Scientist: The target is a DUF2199 domain-containing protein from Hyphomicrobiales, and the binder is an 83-residue minibinder.

Target sequence: MDHTWTCRCCGKQFSGLPLDHAFTAPDQWYGRPEAEPEGHSKLDPDLCVIAQQDHFVRGCLEIPILGREEKFVWGVWASVSERSFRRVLELWEASSLDDEPPLFGWFCNTIKIYPPTLGLKTSLYLRAGGIRPAIELEPTDHPLAVEQRHGISLQRVEELAAALMPRH

Starting binder: GVGKYIKSEEDKKDYEKQKKRMKEFIKLKALLKEKGSSTYDKIIKNELVIGPSPIERDTEESRQSRISHLKEILGVPESKIKY

Folding the sequences together gives this model.
């Protein structure tokens, strides 16, 4: 977003407000045993399988920004059943998904600035046209789920950007 | 609230299996933290990448990833893969 803001952590002024923050793997990827058979695990930009047992799909947890058309987006991973994983692969190139029911998944990333996010329940809404699934959190009182349902202010987006930036 | 996803006995089995797997990982993470394991450090070092919109997949990389997972992980014969 073309927006000048000041980081509350370091006091520096930035020209541009990042709206997209993504994990490149589920947390489980880094917890793999050191000695595992070759070919049993695979991590790609959008799909992950660990030990031929656990299956993961990357999606978008989109949060409305109040008063704006842009959304704040978390790129995150959800674990799904093997059946759901196969369904994702069947529908990968679909041109229309209007009638496809959502898939169940478990949130597989730790967003450190929130209470525990690992293991939150999700709905994955598959999207056509090469668009990553939309991830919707179960509507609990967890602050991230509340933010997704209600939207966040532009000031909150600035707070998130500041909290997520490397120190400099 | 997972009742809307459990429509069959297979759905229930899938849910309970995945629930157990998630609980096991959370317990493992906690144990690794208590032990001061370097594996715990790797898990918490799972970094966010700031970048262009994460909404769209890369078309060619995505196509190759799908094919690779079907063939190599799920064991689907190439003759049954729809491109």
């Amino acid at each position: 977003m073309d927006h000048t803001w000041t980081c509350r952590c370091c006091g520096k002024q930035f020209s541009g407000l990042p709206l997209d923050h993504a994990f490149t793997a589920p947390d489980q990827w880094y917890g793999r045993p050191e000695a595992e058979p070759e070919g049993h695990s695979k991590l790609d930009p959008d799909l992950c399988v660990i030990a031929q047992q656990d299956h993961f799909v990357r999606g978008c947890l989109e949060i409305p920004i109040l008063g704006r058309e842009e959304k704040f987006v978390w790129g995150v991973w959800a674990s799904v059943s093997e059946r759901s994983f196969r369904r994702v692969l069947e529908l990968w190139e679909a041109s229309s998904l209007d009638d496809e029911p959502p898939l169940f998944g478990w949130f597989c990333n730790t967003i450190k600035i929130y209470p525990p996010t690992l293991g939150l329940k999700t709905s994955l809404y598959l999207r056509a046209g090469g668009i990553r699934p939309a991830i919707e959190l179960e509507p609990t009182d967890h602050p991230l789920a509340v933010e997704q349902r209600h939207g966040i202010s532009l000031q909150r987006v600035e707070e998130l950007a500041a909290a997520l930036m490397p120190r400099h | 609230g997972v009742g809307k996803y459990i429509k069959s006995e297979e759905d229930k089995k899938d849910y309970e299996k995945q629930k157990k797997r998630m609980k096991e990982f959370i317990k493992l993470k906690a144990l690794l933290k208590e032990k001061g394991s370097s594996t715990y450090d790797k898990i918490i070092k799972n970094e966010l990448v700031i970048g262009p919109s994460p909404i769209e997949r890369d078309t060619e990389e995505s196509r190759q990833s799908r094919i690779s997972h079907l063939k190599e992980i799920l064991g689907v014969p190439e003759s049954k893969i729809k491109y």

What is the site like?

Colleague: It is a broad surface of helices, strands and loops, mixing aromatic and aliphatic patches with charged residues. The binder meets it with three helices, its N-terminal segment and a long loop between helices 2 and 3. All structures and outcomes here come from computational prediction, with no binding measured.

Scientist: Each step builds on the running best, initially the starting design. What does I43V/R57E/R63H do?

Colleague: Predicted binding is weaker, so the starting design stays. In helix 2, valine keeps target Y30 but loses D27 and G31. The binder's loop residue R57 lay against target D46, W92, G130 and R132, hydrogen bonding to the backbones of W92 and G130. Glutamate holds none of these, perhaps repelled by D46. In helix 3, H63 gives up only faint contacts. The binder also shifts and loses backbone hydrogen bonds to target R132, though no single change can be blamed.

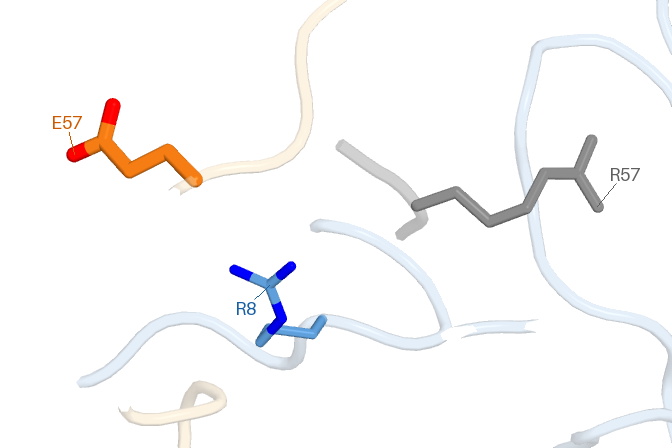
R57E near target R8, with the old binder overlaid on the new pose, the old side chain gray, the new one orange and the target blue. Only one of the repeated predictions is pictured each time, with dashes for its possible hydrogen bonds; the text goes by what most predictions agree on, which may be fewer bonds.

Scientist: What about E10A, in helix 1?

Colleague: It is about level by the score and is not kept. The glutamate only grazed target R83, while alanine hydrogen bonds to it through the backbone. That gain may be offset elsewhere, as binder Y5 loses its packing with target S123 and binder Y15 its hydrogen bond to target K121.

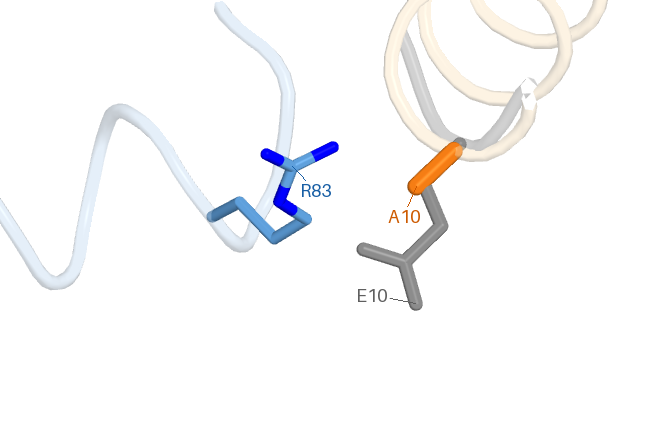
E10A beside target R83.

Scientist: And P52Y, in the long loop?

Colleague: This is expected to enhance affinity, and it becomes the running best. Proline hardly met target D20, whereas tyrosine pairs with it backbone to backbone. Nearby, binder G51 and S53 gain backbone hydrogen bonds to target H21 and D20, although binder R21 loses its bond to target Q53. Proline restricts the chain and has no amide hydrogen, so the benefit may come from freeing the backbone more than from adding a ring.

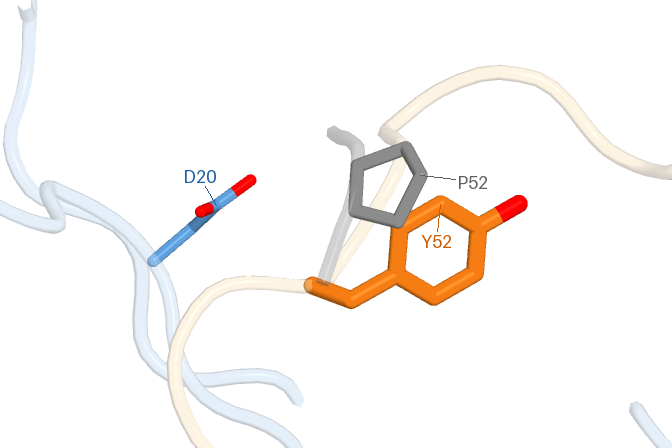
P52Y beside target D20.

Scientist: How does F25N/K42L/I50Y fare?

Colleague: The calculation strongly disfavors it, and it is dropped. In helix 1, F25 covered target D27, Q28 and L118, but the small, polar asparagine reaches only Q28. In helix 2, leucine cannot keep binder K42's salt bridge to target E34. In the loop, Y50 adds target H21, M165 and P166 to the existing L164 contact and hydrogen bonds to the L164 backbone. Those additions do not rescue the combination.

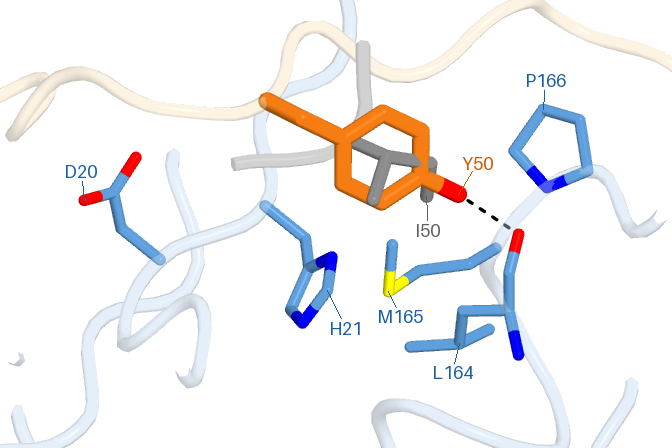
I50Y with target D20, H21, L164, M165 and P166.

Scientist: What happens with E47P, in the long loop?

Colleague: Predicted binding is essentially unchanged, so the running best stands. Glutamate skimmed target A22 and F23, and proline rests against Y30. The loop seems to accept a rigid residue here without profiting from it.

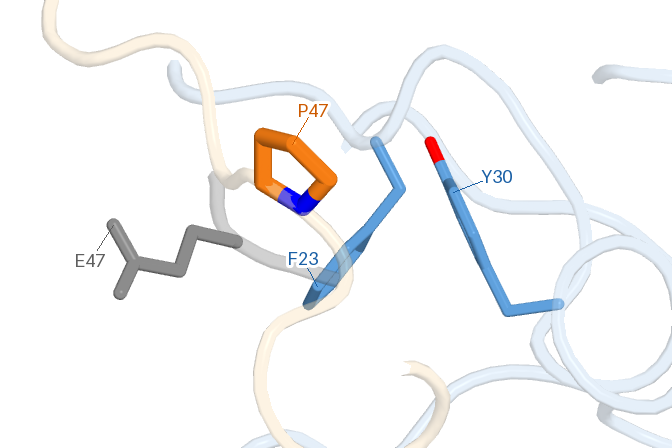
E47P with target F23 and Y30.

Scientist: Take I43Y/E61F/S62V, spanning helices 2 and 3.

Colleague: Together they are expected to hurt and are not carried forward. Y43 adds target D27 to the Y30 and G31 that isoleucine touched. F61 lies against target D44 and P45, and V62 against target W92, where their predecessors made only glancing contact. The packing increases, so the contacts do not explain the result.

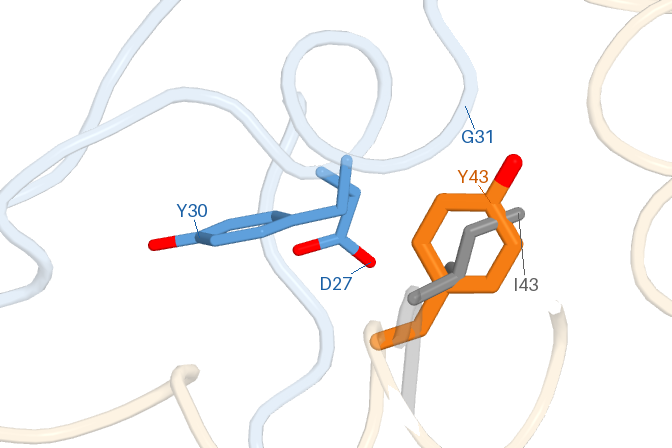
I43Y with target D27, Y30 and G31.

Scientist: What does T39Y do in helix 2?

Colleague: It is inferior by the score, so threonine stays. That residue brushed target Y30 and G31, and tyrosine merely brushes E34. The large ring finds no surface to settle on, though that alone does not account for the decline.

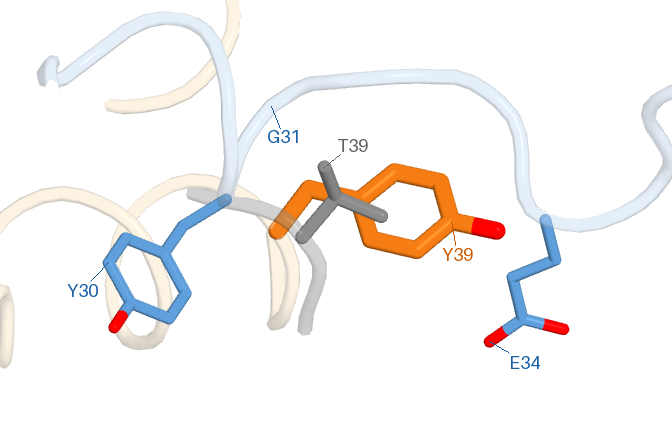
T39Y with target Y30, G31 and E34.

Scientist: And the binder's K42L by itself?

Colleague: It is expected to reduce affinity and is set aside. Lysine's salt bridge with target E34 gives way to a marginal contact between leucine and target Y30. With the change isolated, the lost charge pair is the likely cause.

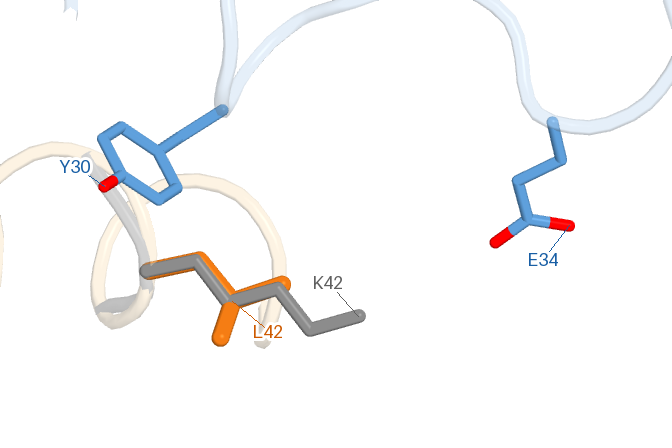
K42L with target Y30 and E34.

Scientist: How about F25L, in helix 1?

Colleague: Predicted binding is much weaker, so phenylalanine remains. Leucine still meets target Q28 and L118 but misses D27, and neighbouring binder M22 loses its own contact with L118. The step containing F25N also fell sharply. Hydrophobicity alone seems insufficient here, and the reach and flat face of the ring probably matter.

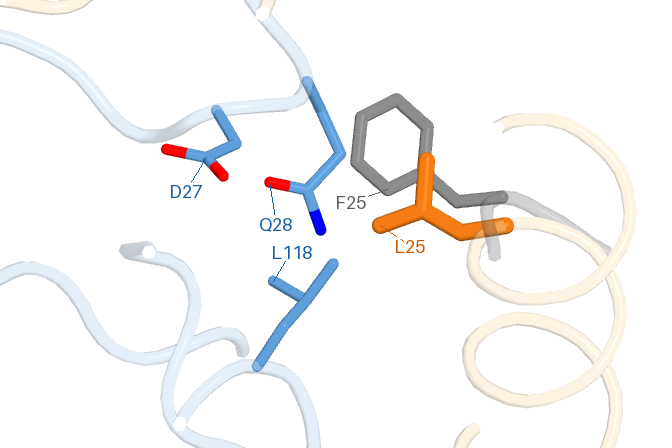
F25L with target D27, Q28 and L118.

Scientist: What comes of K42F in the binder?

Colleague: The calculation disfavors it, and lysine is retained. Like leucine, phenylalanine gives up target E34 and scarcely reaches Y30. Two different nonpolar replacements now suggest that this position needs its positive charge.

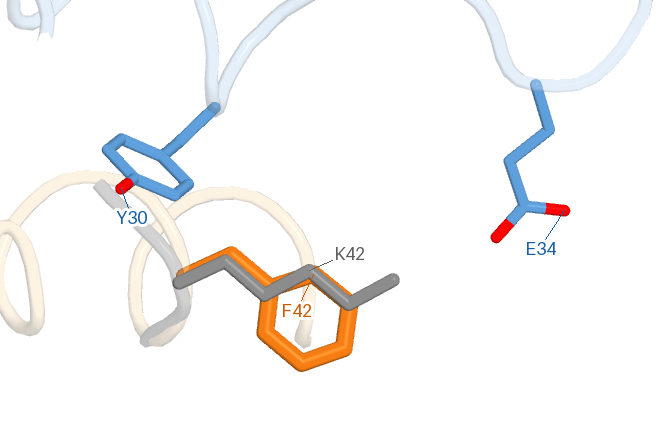
K42F with target Y30 and E34.

Scientist: What about G1N/S53Y/L74Q?

Colleague: The calculation has no real preference, so none is adopted. At the N-terminus, N1 turns a faint contact with target E138 into a backbone hydrogen bond. In the loop, Y53 spreads much further than serine, reaching target R58, G59, C60, V73 and R132, among others. In helix 3, however, glutamine loses L74's packing against target R86 and L89. Gains and losses may cancel, but this step cannot separate them.

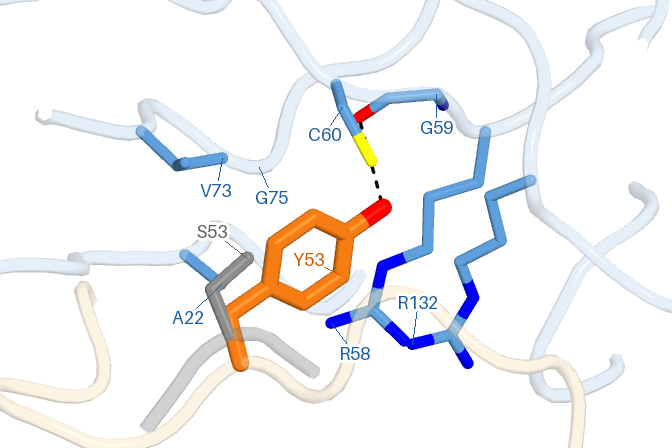
S53Y with target A22, R58, G59, C60, V73, G75 and R132.

Scientist: And G1N/S65R/E72Y?

Colleague: Expected affinity is about the same, leaving the running best in place. This time N1, like glycine, only grazes target E138. In helix 3, arginine loses S65's hydrogen bond to target D44, and tyrosine loses E72's slight contact with target K42. Neither finds a lasting partner. Those contacts may be dispensable, or offset by binder I50's new packing against target P18 and M165.

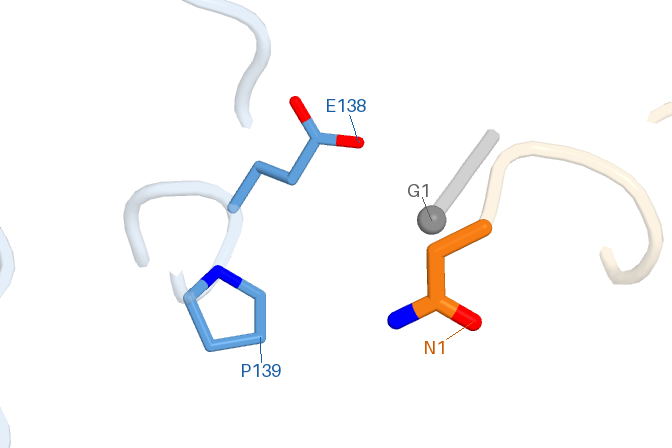
G1N with target E138 and P139.

Scientist: What does I26Y do in helix 1?

Colleague: It is expected neither to help nor to hurt, and isoleucine stays. Tyrosine keeps the packing against target L118 and adds a hydrogen bond to its backbone. Binder K29 meanwhile loses its bond to target T110, so this may be an even trade.

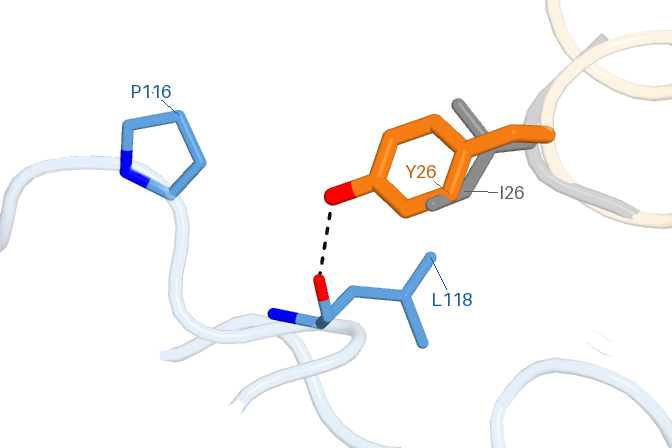
I26Y with target P116 and L118.

Scientist: How does I50P/S53T/H69F come out?

Colleague: Predicted binding is stronger, making this the new running best. In helix 3, F69 gives up histidine's hydrogen bond to target D44, but keeps its packing with target K42, D44, L47 and F85 and adds C48 and V49. A nonpolar ring plausibly suits that largely hydrophobic patch. In the loop, T53 adds a side-chain hydrogen bond to target D20 while shedding serine's contacts with H21, A22 and G75. P50 leaves target L164 and just brushes H21, and binder G51 and Y52 lose their backbone bonds to the target. The credit belongs to the three changes jointly.

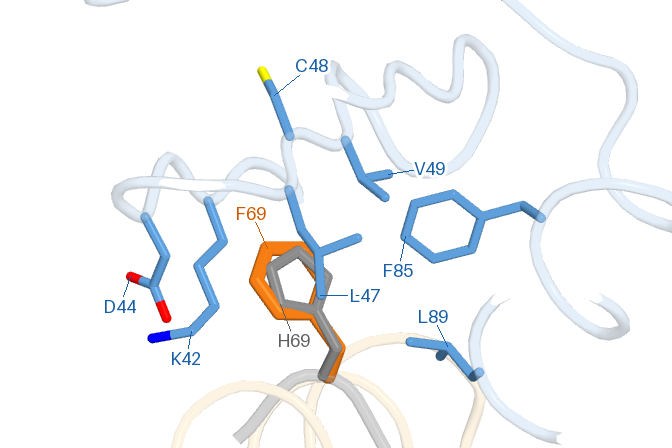
H69F with target K42, D44, L47, C48, V49, F85 and L89.

Scientist: And R57V, in the long loop?

Colleague: It is inferior by the score, so arginine stays. Valine only skims target G129, losing the packing with D46, W92, G130 and R132 and the hydrogen bonds to W92 and G130. Glutamate lost these too, which suggests that the site relies on arginine's length and hydrogen-bond donors.

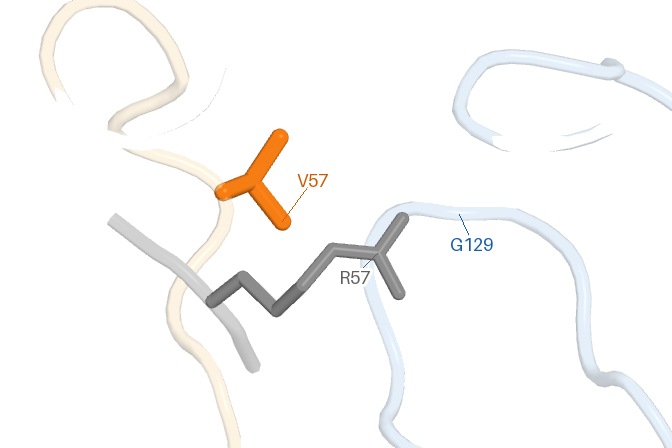
R57V near target G129, with the old binder overlaid on the new pose.

Scientist: Which design is best overall?

Colleague: The one carrying I50P/P52Y/S53T/H69F. Its predicted binding is far stronger than the starting design's, and its interface is modelled with confidence.

Final binder: GVGKYIKSEEDKKDYEKQKKRMKEFIKLKALLKEKGSSTYDKIIKNELVPGYTPIERDTEESRQSRISFLKEILGVPESKIKY

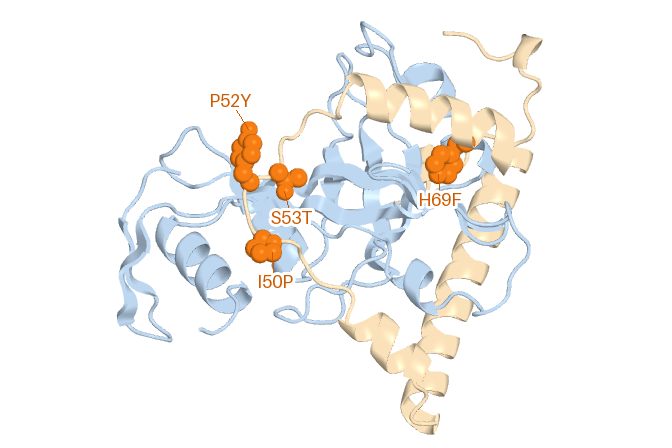
The whole final complex, with the target pale blue, the binder pale orange and the side chains that differ from the start as orange spheres.

Scientist: So what does this target want from a binder?

Colleague: The predictions most clearly favor three binder residues: phenylalanine at 25 against target D27, Q28 and L118, lysine at 42 paired with target E34, and arginine at 57 reaching target W92 and G130. They also favor tyrosine over proline at 52 and, as a set, proline at 50, threonine at 53 beside target D20, and phenylalanine at 69 against target L47, V49 and F85.

In the modelled interface, binder Y5, Y15 and M22 cover the patch around target F104 and W106, binder L48 sits against target F23, W74 and L164, and the long loop pairs its backbone with target A22 and R132. No step tests these directly.

The calculation argues against shrinking the ring at 25, putting nonpolar residues at 42 or 57, and placing tyrosine at 39. Extra aromatic bulk often adds contacts without improving predicted binding, so the favored designs preserve the existing ring packing, charge pairing and arginine contacts.